Engineer: A lone tryptophan marks the helical part of this site on methylated-DNA-protein-cysteine methyltransferase, the target for a 66-residue minibinder.

The target is: MQDVLFFDYLNCPIGVLKITASSEAITSIRFCEIISKRSKFSNPNKITSMAQKQLKEYFNHERTEFSLPLSPQRTPFQQKVWNALESIPYGKVSTYKEVAVMIGNSKAVRAVGNANSKNPITIVIPCHRVIQSNGKLGGYAGGLYRKQWLLKHENPQKIFEN

The starting binder is: QEPEEYSDDEIAFLAENIRLHVQHLGEEGIPRYRRVRRLVKELGLRNADRVVRALDRTLAEVKAAQ

Folding the sequences together gives this model.
Amino acid sequence: MQDVLFFDYLNCPIGVLKITASSEAITSIRFCEIISKRSKFSNPNKITSMAQKQLKEYFNHERTEFSLPLSPQRTPFQQKVWNALESIPYGKVSTYKEVAVMIGNSKAVRAVGNANSKNPITIVIPCHRVIQSNGKLGGYAGGLYRKQWLLKHENPQKIFEN
Amino acid sequence: QEPEEYSDDEIAFLAENIRLHVQHLGEEGIPRYRRVRRLVKELGLRNADRVVRALDRTLAEVKAAQ
């Protein structure tokens, strides 16, 4: 386990993202309200810089898929769910039930929702692309206004409501 | 012991975030501006007044442009 984590911040239209990485992979991307009071404003490496560049491109409509090394803290079940999320194309959605089917356990809808809410790498692992069977948003760790914004960003012709 | 400060770069970063957020969300961005403003004051920064003034100026500029 590495003792030093690298980090940087990114402004985007829906808030501040904090990007955290090891020397080799992204470990988290999350929204934060304010920059942390630490001795440094940032401590970047090539991995955080790659993520920052690709996220900027995503918000500018220049990128629809990410190519980043990821190493989130995870259980085997979380890994199955997050892998299934990565298969949902840009501008498309799946339901929590459809994700449960994708991972081979059609009855695990609530557990899928829980794993979805614990996604440590927002946007890049596209938990915002999972909605309820009735077409409503469900939940999102970064807040439903951000989920709605991300869905509209990816497909402006489709309207999602809470 | 002297309290900590936000640097000029940190102030500019946060102000630009408020600008982007309100530009894209309009009135729905105002609650986050208020929360950020409150959190800055709660940090006990030596330059908290300067930070708050930068945020308030940025909001006024964004609203005037809309």
């Amino acid at each position: 386990m590495q003792d030093v984590l690298f980090f940087d911040y990114l402004n985007c239209p829906i808030g501040v993202l904090k990007i955290t990485a090891s020397s080799e992979a992204i470990t988290s991307i999350r929204f934060c309200e304010i920059i942390s009071k630490r001795s440094k404003f940032s401590n970047p490496n090539k991995i955080t810089s790659m993520a920052q560049k690709q996220l900027k491109e995503y918000f500018n409509h220049e990128r629809t898929e990410f190519s980043l090394p990821l190493s989130p803290q995870r259980t085997p079940f979380q890994q199955k769910v997050w892998n299934a999320l990565e298969s949902i194309p840009y501008g498309k959605v799946s339901t929590y039930k459809e994700v449960a089917v994708m991972i081979g356990n059609s009855k695990a809808v609530r557990a899928v929702g829980n794993a979805n809410s614990k996604n440590p790498i927002t946007i890049v692992i596209p938990c915002h692309r999972v909605i309820q069977s009735n077409g409503k948003l469900g939940g999102y760790a970064g807040g439903l206004y951000r989920k709605q914004w991300l869905l509209k960003h990816e497909n402006p012709q489709k309207i999602f409501e809470n | 012991q002297e309290p900590e400060e936000y640097s000029d770069d940190e102030i500019a970063f946060l102000a630009e975030n408020i600008r982007l957020h309100v530009q894209h969300l309009g009135e729905e961005g105002i609650p986050r501006y208020r929360r950020v403003r409150r959190l800055v004051k709660e940090l006990g920064l030596r330059n908290a007044d300067r930070v708050v003034r930068a945020l308030d100026r940025t909001l006024a500029e964004v609203k005037a442009a809309q």

Analyst: The structures are modeled, so every effect on binding is a prediction rather than a measurement. Residues belong to the binder unless I assign them to the target.

Engineer: What does Val36His do in helix 2?

Analyst: Computed binding goes down sharply. Valine only grazes target Glu33, and the candidate has no reliable placement. A larger, polar ring may fit poorly here.

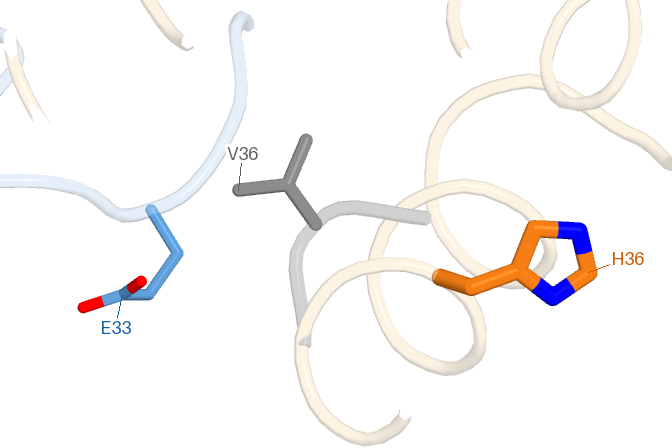
Val36His overlaid on the template pose near target Glu33, with the old side chain gray, the new orange and target residues blue. Dashes in these pictures mark polar contacts in a single prediction; some don't hold up in repeat predictions, and the text doesn't count them.

Engineer: And Glu10Ser with Arg32His?

Analyst: The pair is inferior by the score. In the template, the best design so far, Glu10 lies against target Ile35 and Phe41, while Arg32 makes a salt bridge to target Glu33 and hydrogen-bonds to its backbone. Shorter replacements may not reach, but their placement is uncertain.

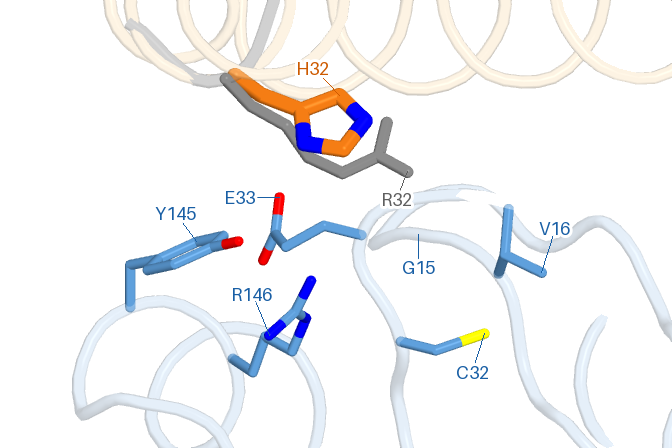
Arg32His overlaid on the template pose near target Glu33 and Arg146.

Engineer: His21Gln with Arg35Met?

Analyst: This is expected to be a much weaker binder. His21 hydrogen-bonds to the backbone of target Pro13 and touches target Ile14 and Tyr145; Arg35 meets target Glu33. No dependable complex emerges, and either mutation could be responsible.

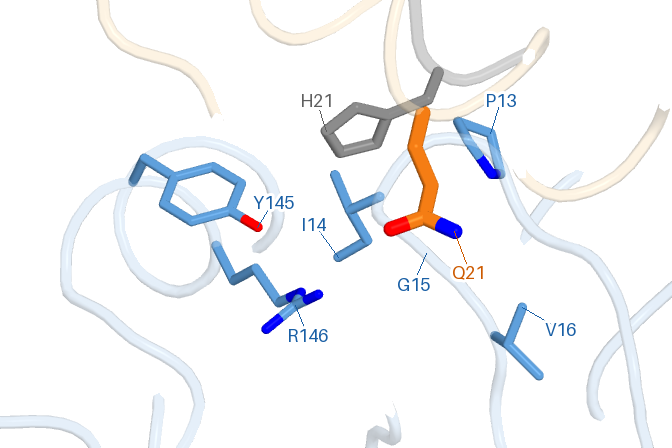
His21Gln overlaid near target Pro13, Ile14 and Tyr145.

Engineer: What about Leu43Met in helix 2?

Analyst: Computed binding goes up, making this the template. Like leucine, methionine rests against target Ile34 and Lys37, and its flexibility may improve the fit. Elsewhere, Glu10 gains a salt bridge with target Lys37, and Arg32 loses its hydrogen bond to the target backbone.

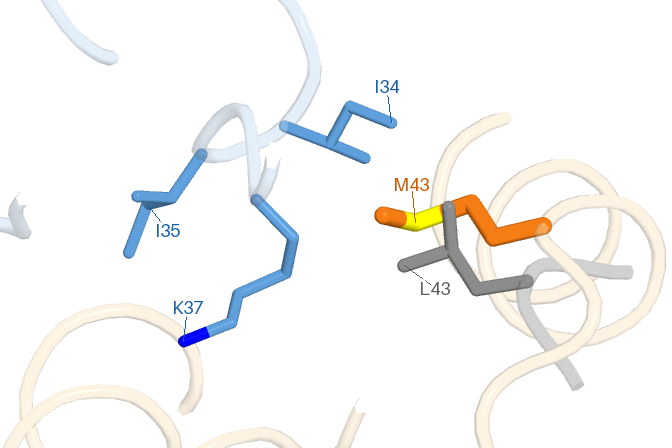
Leu43Met beside target Ile34, Ile35 and Lys37.

Engineer: Arg32His by itself?

Analyst: It is predicted to be strongly deleterious, with no clear docking position. Mostly uncharged, histidine probably cannot replace arginine's salt bridge to target Glu33, which this template seems to need.

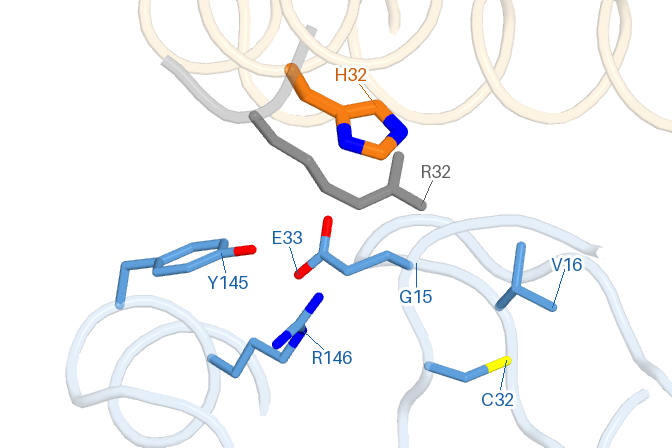
Arg32His near target Glu33, Tyr145 and Arg146.

Engineer: Phe13Leu, Val36Thr and Met43Ile together?

Analyst: They are far inferior by the score, leaving the pose unresolved. From helix 1, Phe13 reaches target Tyr9, Leu10, Asn11, Val16, Ile35 and Phe41. Leucine may underfill that largely hydrophobic patch, though the other mutations, both near target Ile34, could contribute.

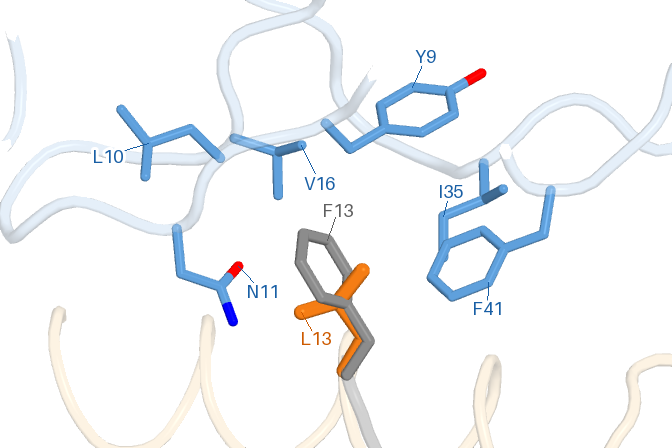
Phe13Leu overlaid among target Tyr9, Val16, Ile35 and Phe41.

Engineer: How does Arg32Glu fare?

Analyst: Computed binding drops steeply, and no convincing pose remains. Although arginine sits near the positive target Arg146, reversing its charge presumably trades attraction to target Glu33 for repulsion.

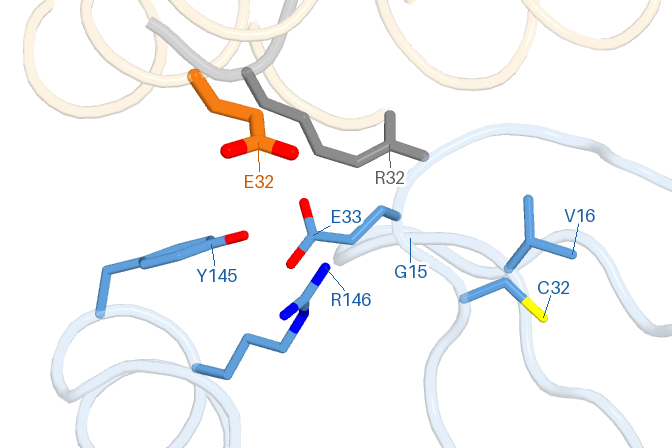
Arg32Glu near target Glu33 and Arg146.

Engineer: Tyr6Ile, Glu10Asp and Leu20Tyr?

Analyst: A much weaker binder is expected. Loop residue Tyr6 hydrogen-bonds to the backbone of target Ile35, Glu10 pairs with target Lys37, and Leu20 touches target Asn11. Lost reach or added bulk might hurt, but the new contacts cannot be assigned.

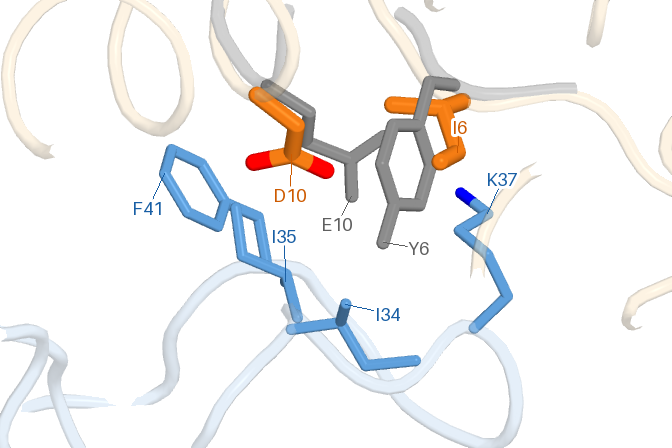
Tyr6Ile and Glu10Asp overlaid near target Ile35, Lys37 and Phe41.

Engineer: What happens with Asn17Gln in helix 1?

Analyst: It is predicted to be highly deleterious. Asparagine hydrogen-bonds to target Asn11 and the backbone of target Gly15. Glutamine keeps the amide yet finds no settled pose, suggesting that the extra length spoils the geometry.

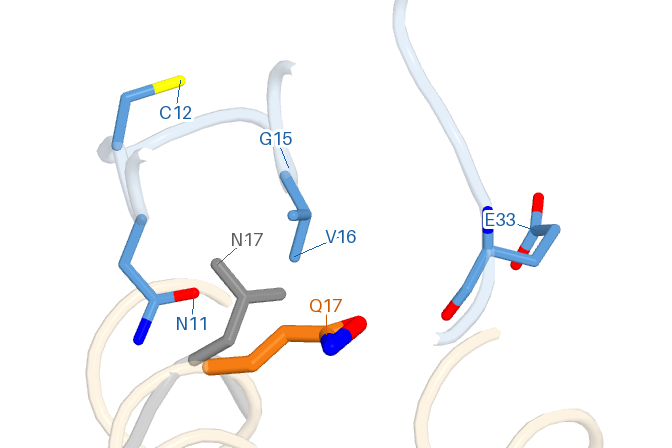
Asn17Gln beside target Asn11, Gly15 and Val16.

Engineer: Glu5Asp, Phe13Ala and Leu39Ala?

Analyst: Computed binding goes far down, without a trustworthy pose. The alanines remove Phe13's ring and the leucine that covers target Glu33 and Ile34, probably leaving gaps. Glu5 bonds to target Lys37 through its own backbone, so its replacement may matter less.

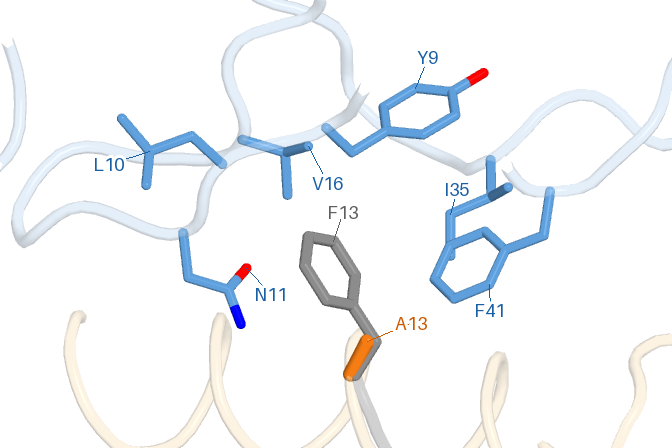
Phe13Ala overlaid among target Tyr9, Leu10, Ile35 and Phe41.

Engineer: Met43Gln with Arg53Ala?

Analyst: That candidate is far inferior by the score and cannot be placed reliably. Arg53, in helix 3, has no lasting target contact, so polar glutamine beside the hydrophobic target Ile34 is the likelier cause.

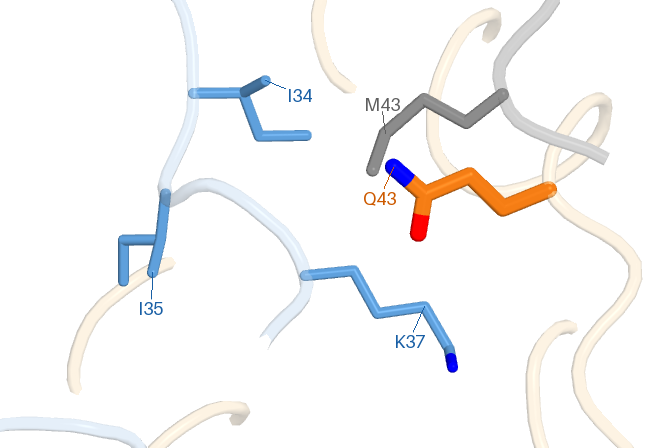
Met43Gln beside target Ile34 and Lys37.

Engineer: And Gln23Glu in helix 1?

Analyst: It is predicted to be beneficial and joins the template. Neither side chain consistently touches the target, so contacts do not explain the gain.

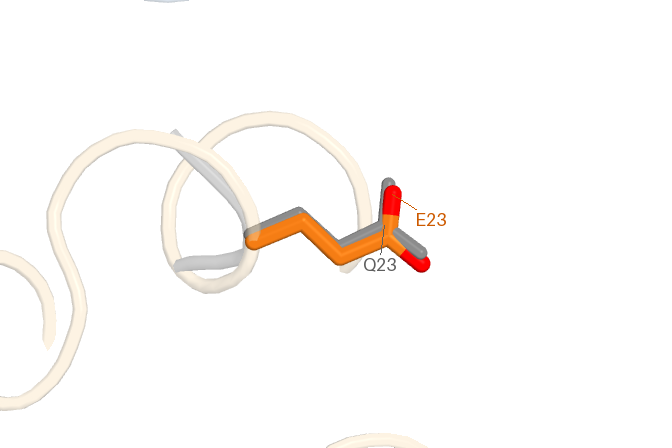
Gln23Glu, with no target residue close enough to show.

Engineer: His21Met, Arg32His and Arg53Ala?

Analyst: This is expected to be a stronger binder, and all three carry forward. Met21 gives up histidine's hydrogen bond to target Pro13 and lies against target Ile14 and Gly15. His32 touches target Glu33 without a salt bridge. Leu25 gains target Ile14 and Trp149, while Asn17 loses a hydrogen bond to target Cys12 and Leu20 leaves target Pro13. Better hydrophobic packing may offset Arg32His, which was unfavorable alone, but no single mutation can take the credit.

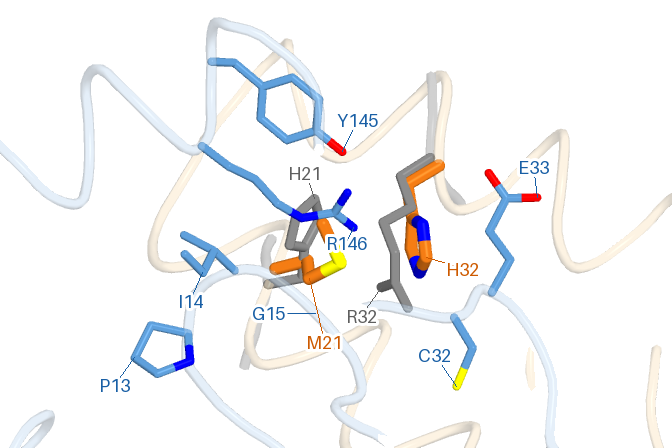
His21Met and Arg32His near target Ile14, Gly15 and Glu33.

Engineer: What does Glu42Arg do in helix 2?

Analyst: It is predicted to be neutral, so the template stays. Neither residue steadily engages the target, though Arg35 loses its packing against target Glu33.

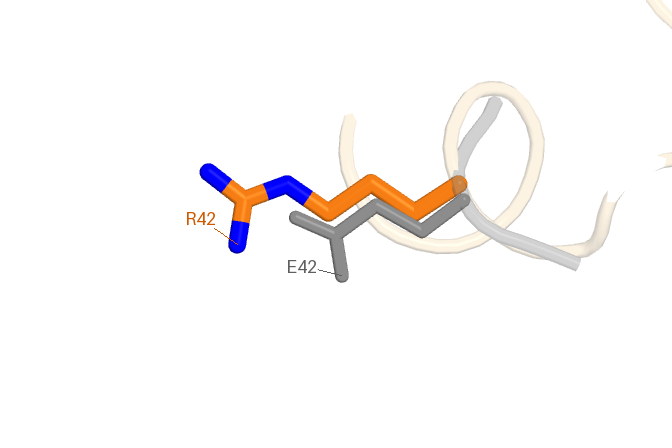
Glu42Arg, with no target residue nearby.

Engineer: Tyr33Gln with Glu42Arg?

Analyst: The pair is superior by the score, and both enter the template. Since Glu42Arg alone changes little, Tyr33Gln or the combination seems responsible. Neither position holds a target contact before or after, leaving the mechanism unexplained.

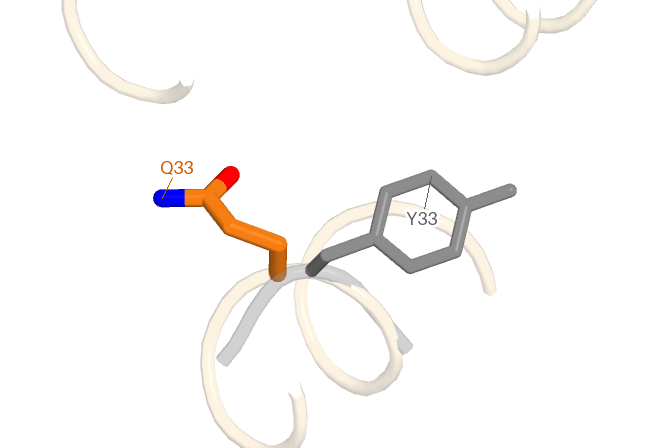
Tyr33Gln, with no target residue in range.

Engineer: Glu10Leu with Glu16Phe?

Analyst: Computed binding falls sharply, and the pose becomes uncertain. Glu10 rests against target Ile35 and Phe41, while Glu16 just brushes target Asn11. These helix 1 positions may be too exposed for hydrophobic replacements.

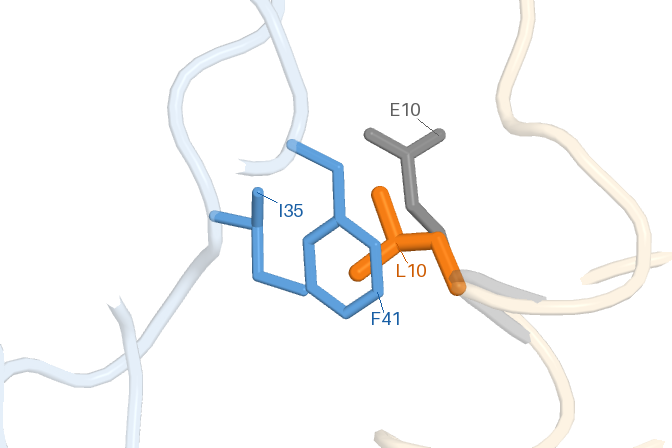
Glu10Leu overlaid beside target Ile35 and Phe41.

Engineer: Glu4Asp, Tyr6Gly and Val40Ile?

Analyst: Together they are predicted to be very deleterious, with no credible docking. Glu4 touches target Lys37, and Val40 skims target Ile34. Glycine removes Tyr6's ring from target Ile35 and may loosen the loop, though its effect is not isolated.

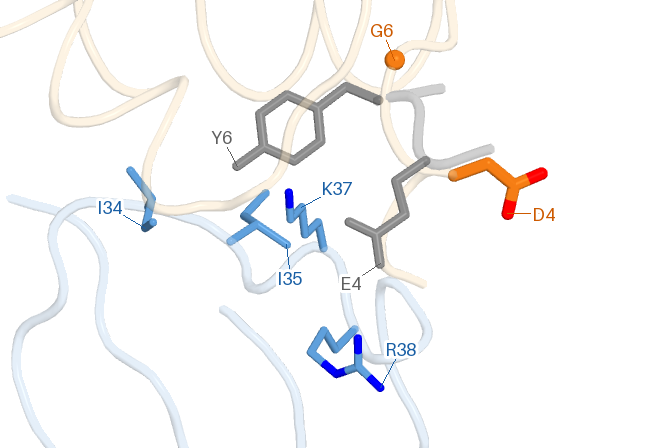
Glu4Asp and Tyr6Gly overlaid near target Ile35 and Lys37.

Engineer: Phe13Asn, Val36Gln and Leu45Gln?

Analyst: The expectation is a far weaker binder, with no well-defined pose. Val36 contacts target Glu33, and Leu45 scarcely reaches target Lys37. All three positions turn polar, plausibly costing most in Phe13's hydrophobic patch.

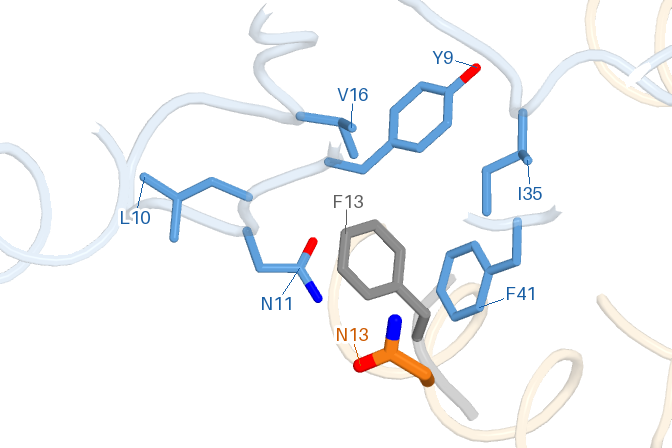
Phe13Asn overlaid among target Tyr9, Val16, Ile35 and Phe41.

Engineer: Met21Ala, Leu25His and Arg35Lys?

Analyst: This candidate is far inferior by the score. Ala21 loses target Ile14 and Gly15, only grazing target Pro13. His25 keeps target Trp149 and hydrogen-bonds to the backbone of target Pro13, but leaves target Ile14 and Tyr145. Lys35 touches target Glu33 without arginine's salt bridge, and His32 and Val36 lose their packing there. New hydrogen bonds, including one from Asn17 to target Cys12, apparently cannot compensate.

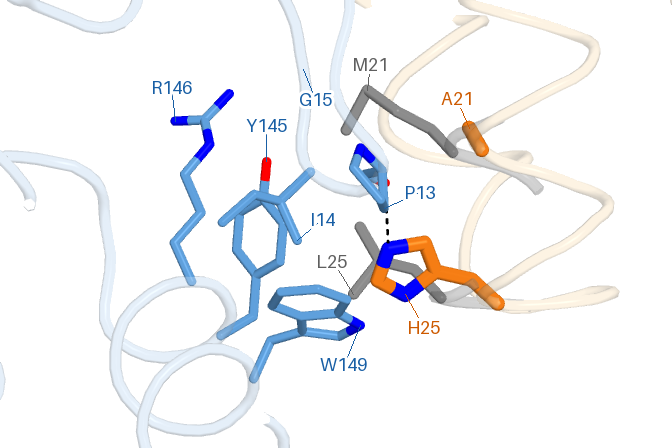
Met21Ala and Leu25His near target Pro13, Ile14, Tyr145 and Trp149.

Engineer: Which design is best overall?

Analyst: The one carrying His21Met, Gln23Glu, Arg32His, Tyr33Gln, Glu42Arg, Leu43Met and Arg53Ala. Its computed binding is far above the start's, and its interface is confidently modeled.

Its sequence is: QEPEEYSDDEIAFLAENIRLMVEHLGEEGIPHQRRVRRLVKRMGLRNADRVVAALDRTLAEVKAAQ

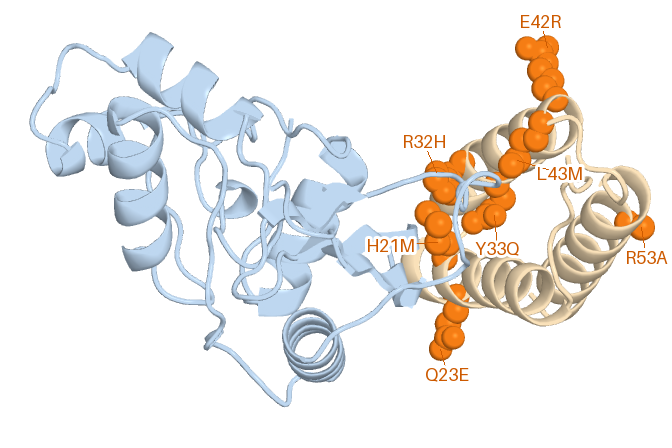
The final complex, with the target pale blue, the binder pale orange and side chains that differ from the start as orange spheres.

Engineer: What does this target want from a binder?

Analyst: The predictions favor an aromatic Phe13 in the patch around target Val16, Ile35 and Phe41, flanked by Tyr6 and Glu10, and a short amide at Asn17 for target Asn11 and Gly15. They favor hydrophobic Met21 and Leu25 across target Ile14, Tyr145 and Trp149, and Leu39 and Met43 against target Ile34. Target Glu33 appears to want an arginine partner, at binder position 32 or 35. They argue against lengthening Asn17, placing an acid at position 32 or histidine at 36, and combinations that shrink the hydrophobic anchors or make them polar.